# Shaping a minibinder around a tyrosine on RNA methyltransferase E

A tyrosine, with its broad ring and polar hydroxyl, sits on a helix of the target, bacterial ribosomal RNA small subunit methyltransferase E. The site around it mixes nonpolar and charged side chains, and the binder is a helical protein of 68 residues.

Target sequence: MPTFFVNRENISGDTAVLSGTEAGHMLRAVRLGPGDSFFAFDEEGKRYRMRILEATSRSLRAEVLETWPPEPPPEVAVTLLVGLPKADKMDFILEKATELGCSRVAPFRSSRTIPRIDAQDAKRRRTRWERVALAAAKQCGSARVPEIPGLLSYPEALALAASSEARIVFYEGERRFGLKEALSGRGGARSVALLIGPEGGFSEDEVREAERAGFVRAGLGQRILRVETASIAAVSMVMYHFGNP

Starting binder: MSPREEFLFFALVEILKEIAENEGFTEEEREKARQAKAELEEAKDKGQFRLLRSLLREFAKLLFDILS

Computed backbone of the complex, before any changes:
Amino acid sequence: MPTFFVNRENISGDTAVLSGTEAGHMLRAVRLGPGDSFFAFDEEGKRYRMRILEATSRSLRAEVLETWPPEPPPEVAVTLLVGLPKADKMDFILEKATELGCSRVAPFRSSRTIPRIDAQDAKRRRTRWERVALAAAKQCGSARVPEIPGLLSYPEALALAASSEARIVFYEGERRFGLKEALSGRGGARSVALLIGPEGGFSEDEVREAERAGFVRAGLGQRILRVETASIAAVSMVMYHFGNP
Amino acid sequence: MSPREEFLFFALVEILKEIAENEGFTEEEREKARQAKAELEEAKDKGQFRLLRSLLREFAKLLFDILS
Repeated sequence: MPTFFVNRENISGDTAVLSGTEAGHMLRAVRLGPGDSFFAFDEEGKRYRMRILEATSRSLRAEVLETWPPEPPPEVAVTLLVGLPKADKMDFILEKATELGCSRVAPFRSSRTIPRIDAQDAKRRRTRWERVALAAAKQCGSARVPEIPGLLSYPEALALAASSEARIVFYEGERRFGLKEALSGRGGARSVALLIGPEGGFSEDEVREAERAGFVRAGLGQRILRVETASIAAVSMVMYHFGNP
Repeated sequence: MSPREEFLFFALVEILKEIAENEGFTEEEREKARQAKAELEEAKDKGQFRLLRSLLREFAKLLFDILS
């Protein structure tokens, strides 16, 4: 049975309204109608079984028959801070980070960032990124939608990370300490910030600035991973480390 | 298998694929990645979900070793 997304604001008591593209897909492509039941989830991962009461071509009203709590949150709240990459790589990173359960995801601009984005374009990209994350949460049916603050400056990214108990910067020049070593002794942390550079990496000054902001250096070996793969690997390994003590 | 476990599976497979195809890694590391990927995929294909969870743990450790 297919599962659909509903905003919590559209649930009032035992009744929900679904509209727009989601309702259109349900009514026309899936061919649901009054009397039919379906599963849904909201932005916090709470799940529902619902029955359609009435429908139009683009909207439906449903009654809530059952509810279930969301999956437990991950053992660790992960903030992913990634240097704004070229092309559509940010969309892919957001999609996978959402599926993996990140609580916050933000690109940042640094000295080695290649794309140039003015303030108006930055606002449009934030809206796009929020849509990509929501679509990913819908696809996986139980993931929470991460907070997306938008495109940050490098100082803003470091400041955002200050709320995380553990802060790790991935620097290609770091050859002595990998992610495993950086996480050693941090098994009690409930929040982790991961700082990943754009394709050009970090300057040495940027790494020192991160260290002054409480970040610990880590490498991903001597191999050059694409920024999107490094992001996914870092999130996955942190989620595994804290989810499997 | 929960949806999050399913996405961890796909993420792990993609990372192992990149390692296996990347000449920046040693042949031993590439072979380990190929074997790990094959074991994960076989367990999922056969519906062996308890084994799959165990392999996810094991191969996350492998990634720590390769990428560290």

Every structure here is a model, and the effects on binding are predictions from scoring those models, not measurements.

At the start, the binder's first helix places F7 against the target's E99 and C140, I15 against I232 and A233, and E18 against L225 and T229. Its third helix runs past that tyrosine, Y240, toward the target's M237 and K180. Each candidate carries one or more mutations in the binder and is compared with the parent, the best design so far.

## 1. What does F25M do in the loop after the first helix?

The candidate ranks lower, and the starting design remains the parent. The binder's F25 rests against the target's L225, but with methionine there the model cannot place the binder reliably. Both side chains are nonpolar, so the rigid, flat shape of the ring may be what matters.

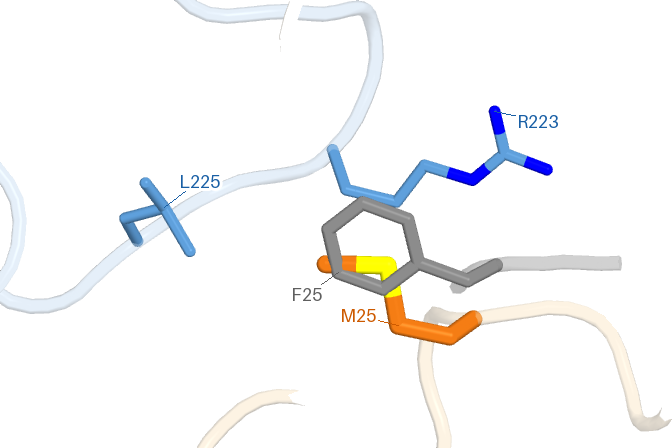
F25M beside the target's R223 and L225, with the old side chain in gray, the new one in orange and target residues in blue. Each close-up shows one of several predicted models, with close polar atoms joined by dashes; the text counts only contacts that most of the models share.

## 2. How does K61M fare on the third helix?

It ranks about level with the parent and is not kept. The lysine only grazes the target's Y240, and the methionine only grazes its K180. Although the binder's L8 gains a contact with Y240, trading one marginal touch for another seems to count for little.

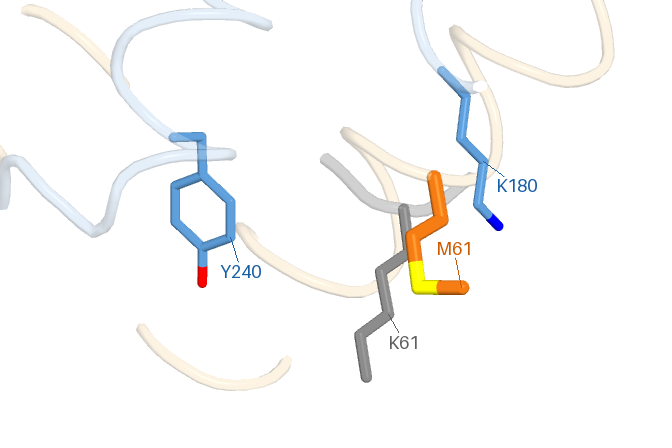
K61M with the target's K180 and Y240.

## 3. What comes of T26F in the loop?

Predicted binding is essentially unchanged, so the parent stays. The threonine has no lasting contact with the target, and the phenylalanine merely brushes the target's Q222. The binder's A11 also meets the target's L100, but the new ring itself apparently finds little surface to cover.

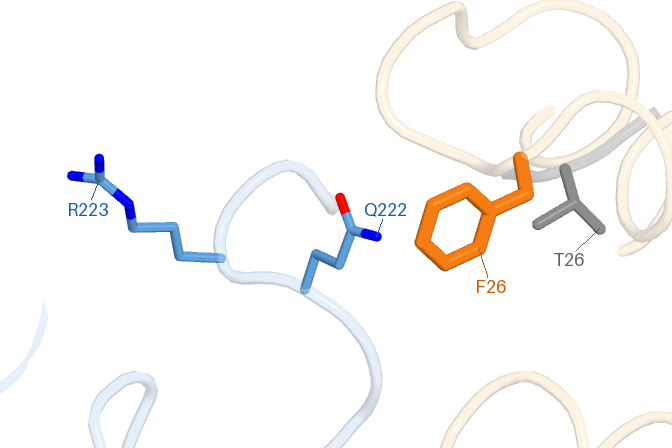
T26F near the target's Q222 and R223.

## 4. What happens when R4V, I15F and D65Q come together?

The candidate is inferior by the score and is dropped. In the parent, R4 skims the target around P74 and E99, I15 lies against the target's I232 and A233, and D65 forms a salt bridge with its K180. The candidate has no dependable binding pose. Crowding by the larger ring or the loss of charges could be responsible, but the mutations cannot be separated.

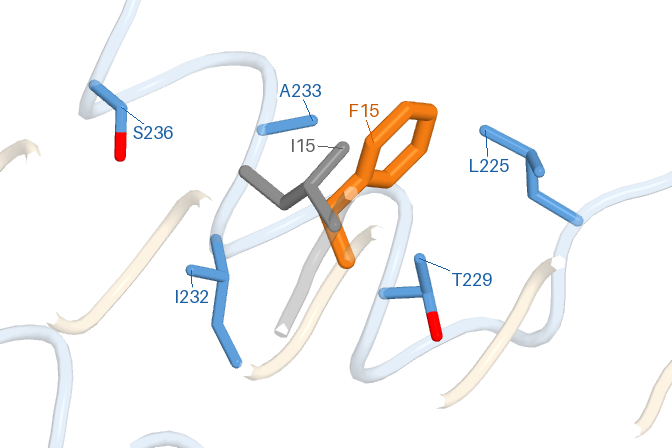
I15F among the target's L225, T229, I232, A233 and S236.

## 5. How does F25D compare with the parent?

It is predicted to bind more weakly and is set aside. As with methionine, the model finds no convincing placement. Aspartate is short and charged, a poor chemical match for the target's L225, and the two substitutions together suggest a preference for the aromatic ring.

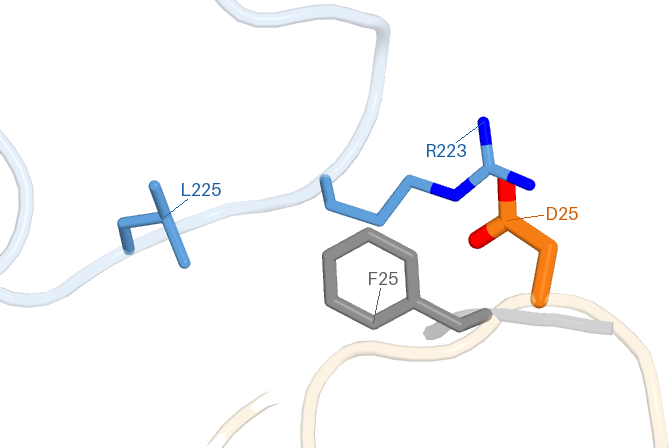
F25D laid onto the earlier design's pose, with the target's R223 and L225.

## 6. What is the effect of A60L on the third helix?

The modelled interface improves greatly, and this candidate becomes the parent. Alanine reaches only the target's Y240, whereas leucine lies against both Y240 and S236. The binder's F64 also gains contact with Y240, and its I15 with the target's T229.

Leucine probably fills space beside the tyrosine that a methyl group leaves empty, burying more nonpolar surface. The gain comes even though the binder's D65 loses its salt bridge to the target's K180.

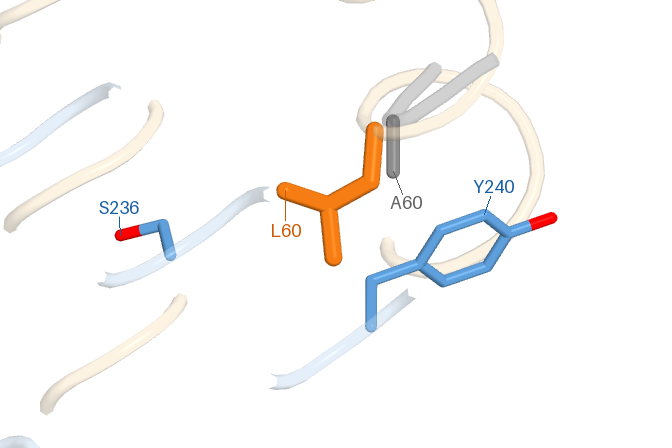
A60L with the target's S236 and Y240.

## 7. Where does the combination of E18K, F64A and L67F rank?

It ranks far lower and is discarded. The parent's E18 forms a salt bridge with the target's R226 and hydrogen bonds with T229 and the R226 backbone. Its F64 covers the target's L179, K180, M237 and Y240, while its L67 nestles among the target's L220, G221, L225 and M237.

No reliable pose survives these mutations. Placing a positive charge near an arginine, removing a large ring and enlarging a well-surrounded leucine could each do harm, and their shares are unknown.

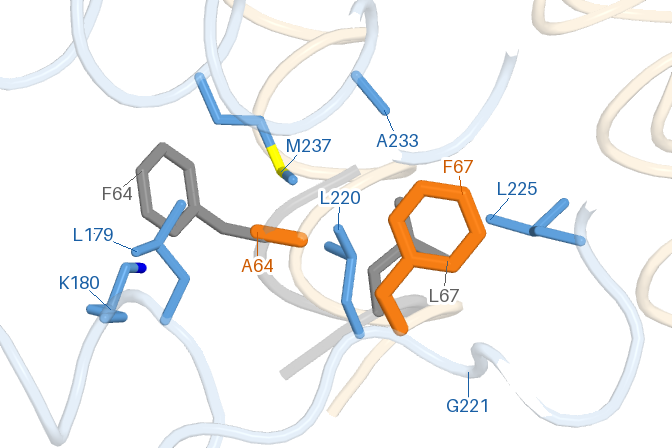
L67F and F64A with the target's L179, K180, L220, G221, L225, A233 and M237.

## 8. What does F7H do on the first helix?

The score hardly moves, and the parent is retained. Histidine sits against the target's E99 and C140 just as phenylalanine does, while the binder's L8 picks up the target's S236. This partly polar patch appears to accept either ring.

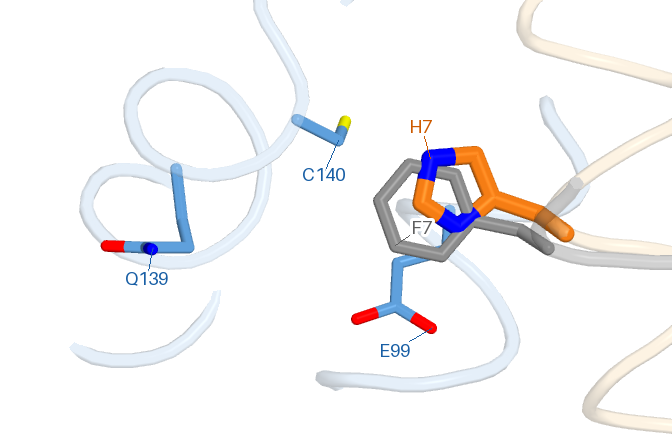
F7H near the target's E99, Q139 and C140.

## 9. How does the design respond to L12F?

The mutation is expected to reduce affinity and is not adopted here. Leucine has no consistent target contact, while phenylalanine reaches the target's S236 and Y240, and new contacts appear at the binder's N-terminus.

However, the binder's I15 loses the target's T229 and I232, and its L60 loses S236. In this parent, the ring may make room for itself at the expense of its neighbors.

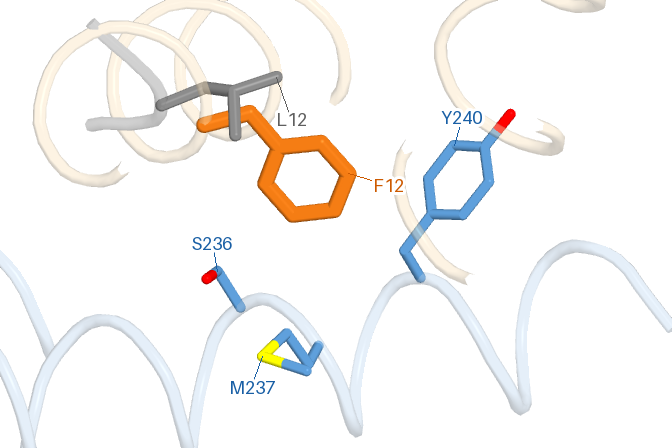
L12F with the target's S236, M237 and Y240.

## 10. What follows from K61E?

This candidate is predicted to bind more tightly and takes over as the parent. The lysine simply leans on the target's Y240. Glutamate keeps that contact, hydrogen bonds to the tyrosine and forms a salt bridge with the target's K180. The binder's L8 also meets the target's S236.

Since uncharged methionine made no difference in the starting design, the benefit likely comes from supplying a negative partner for K180 more than from removing a positive charge.

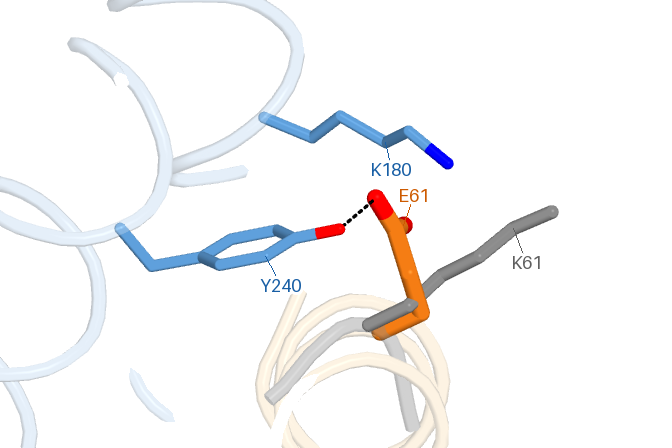
K61E with the target's K180 and Y240.

## 11. How does P3R fare near the N-terminus?

It is neither superior nor inferior by the score, so it is left out. Proline lightly touches the target's E71 and C140, and arginine makes a hydrogen bond to the C140 backbone. Meanwhile the binder's R4 leaves the target's P74, which may offset any gain.

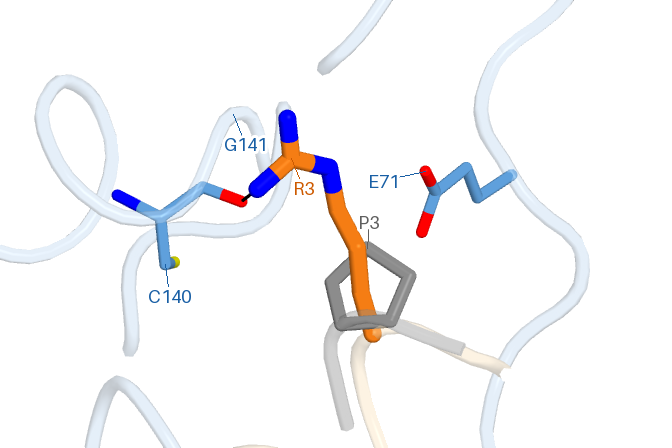
P3R near the target's E71, C140 and G141.

## 12. What is the joint effect of E18Q, R57E and E61D?

The modelled interface deteriorates sharply, and the parent stands. Glutamine at binder position 18 keeps the hydrogen bond to the target's T229 but gives up L225 and R226, salt bridge included. Aspartate at 61, shorter than glutamate, holds neither K180 nor Y240 on the target. Position 57 stays against Y240 with either side chain.

The binder's N22 gains a contact, but its R4, A11 and I15 lose some. The broken salt bridges are a plausible cause, though no single mutation is isolated.

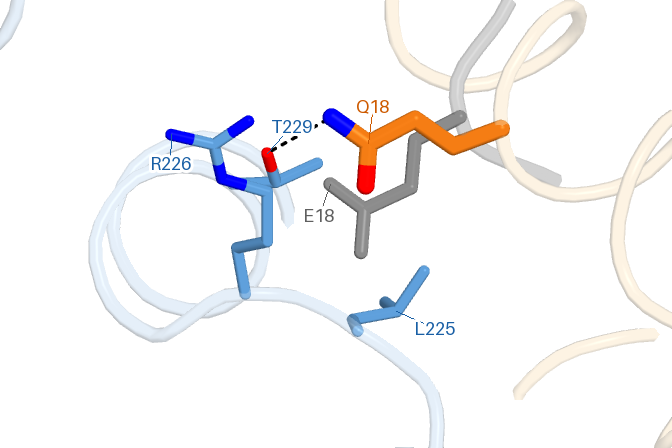
E18Q with the target's L225, R226 and T229.

## 13. What happens when L8I is paired with L12F?

The pair ranks higher, and both mutations pass into the new parent. Binder position 8 shifts from the target's S236 to Y240, and position 12 goes from no regular contact to lying across the target's S236, M237 and Y240. The binder's R53 and L56 also engage Y240, although its A11, I15 and L60 give up contacts.

L12F alone ranked lower earlier, so its effect seems to depend on context. Isoleucine may leave the ring more room, but this parent also carries K61E, and L8I is never tested alone.

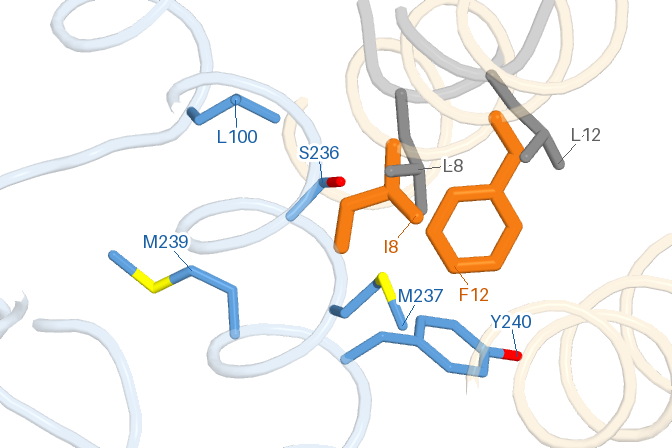
L8I and L12F with the target's L100, S236, M237, M239 and Y240.

## 14. How do F7H, I15T and F59D perform as a set?

Together they are expected to enhance affinity, and all three are carried forward. Histidine at binder position 7 keeps the target's E99 but loses C140. Threonine at 15 retains the target's A233 and adds T229, a neighbor that may suit its small, partly polar side chain. Position 59 stays clear of the target before and after, so contacts do not explain any part it plays.

The binder's I8 also gains the target's L100 and S236, and its F10 meets the target's K96. F7H alone was neutral in an earlier parent, and the credit here belongs to the set.

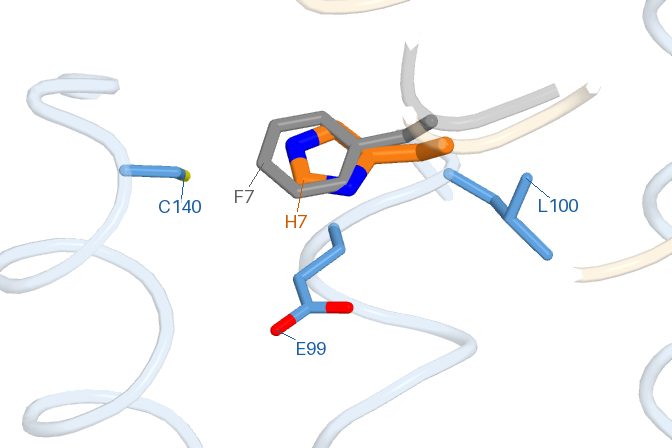
F7H with the target's E99, L100 and C140.

## 15. What does L56M do on the third helix?

The candidate ranks alongside the parent and does not replace it. Leucine and methionine both rest on the target's Y240, suggesting that either nonpolar side chain can supply this contact.

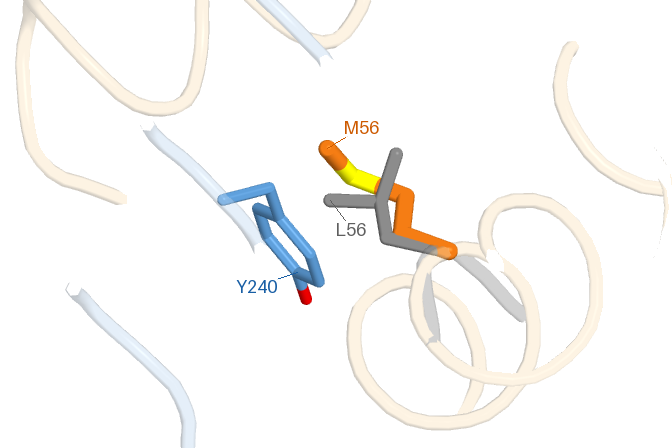
L56M beside the target's Y240.

## 16. How does R57S compare?

Expected affinity stays about the same, and arginine is kept. It hydrogen bonds to the backbone of the target's N244 and P245, whereas serine bonds to Y240 instead. The binder's I8 also loses the target's L100 and S236. The arginine's bonds, made to the very end of the target chain, appear replaceable.

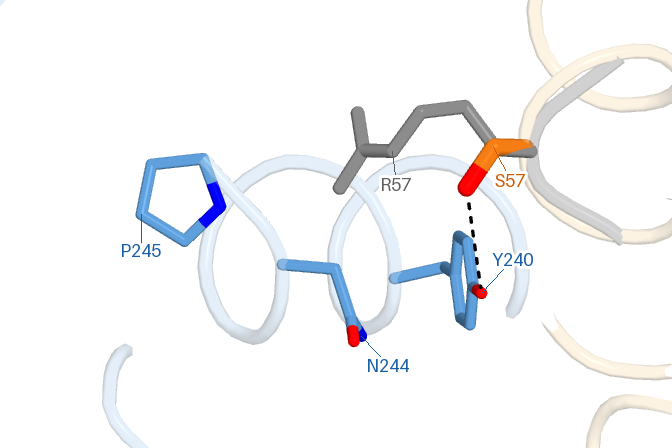
R57S with the target's Y240, N244 and P245.

## 17. What comes of F64Y?

The modelled interface is about as good as before, so the parent is unchanged. Both rings contact the target's L179, K180 and M237. Tyrosine hydrogen bonds to the target's H241, where phenylalanine simply rests against it, but loses L183, and the binder's I8 slips from the target's L100 and S236. The hydroxyl seems to be tolerated without net benefit.

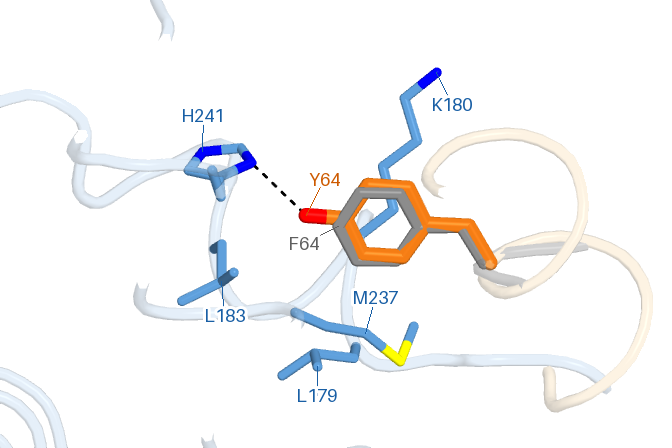
F64Y among the target's L179, K180, L183, M237 and H241.

## 18. Where do I8W, A11I and L67F leave the design?

It is predicted to bind far more weakly, and none of these mutations is kept. Tryptophan at binder position 8 holds the target's L100 and Y240 but loses S236. Isoleucine at 11 adds the target's L100 to its I232 contact. Phenylalanine at 67 keeps the target's L220 and L225 and adds M237, but leucine's backbone hydrogen bonds with L220 and G221 disappear.

The binder's R4, F12 and T15 lose contacts too. Every mutation adds bulk, so the combination may overfill the interface. L67F appears in two much poorer candidates but is never tested alone.

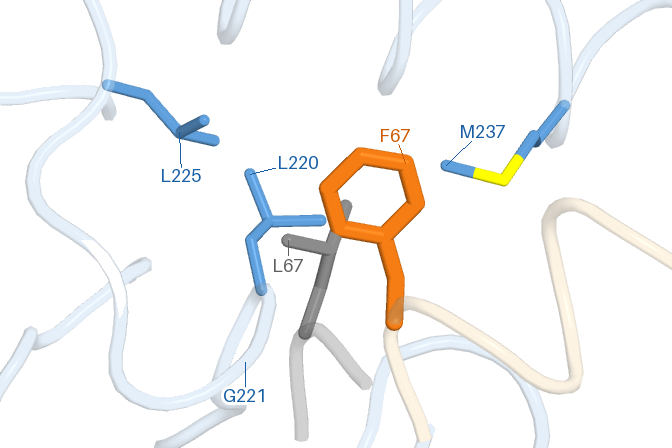
L67F with the target's L220, G221, L225 and M237.

## What does this target want from a binder?

The best design overall is candidate 14, carrying F7H, L8I, L12F, I15T, F59D, A60L and K61E. It ranks far higher than the start, and its interface is predicted with confidence.

Final binder: MSPREEHIFFAFVETLKEIAENEGFTEEEREKARQAKAELEEAKDKGQFRLLRSLLREDLELLFDILS

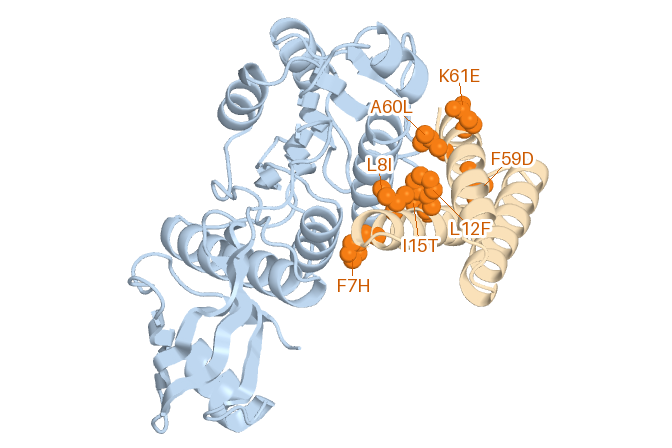
The whole final complex, with the target in pale blue, the binder in pale orange and the side chains that differ from the start as orange spheres.

The predictions favor nonpolar side chains around the target's Y240 and M237. Leucine at binder position 60 gives the clearest gain, joined by isoleucine at 8 and phenylalanine at 12 as a pair. Position 64 suits an aromatic ring against the target's L179, K180 and M237. By the target's L225, the models favor keeping the binder's F25 and L67, the latter with its backbone bonds to L220 and G221.

They also favor glutamate at binder positions 61 and 18, facing the target's K180 and R226, although the evidence for 18 comes only from combined mutations. Threonine at 15 fits beside the target's T229 and A233 as part of a favorable set. Binder positions 3, 7, 26, 56 and 57 tolerate the single substitutions tried.

The predictions argue against replacing the ring at binder position 25, disrupting both salt bridges, or enlarging several interface side chains at once. A new contact appears most useful when it leaves the established ones intact.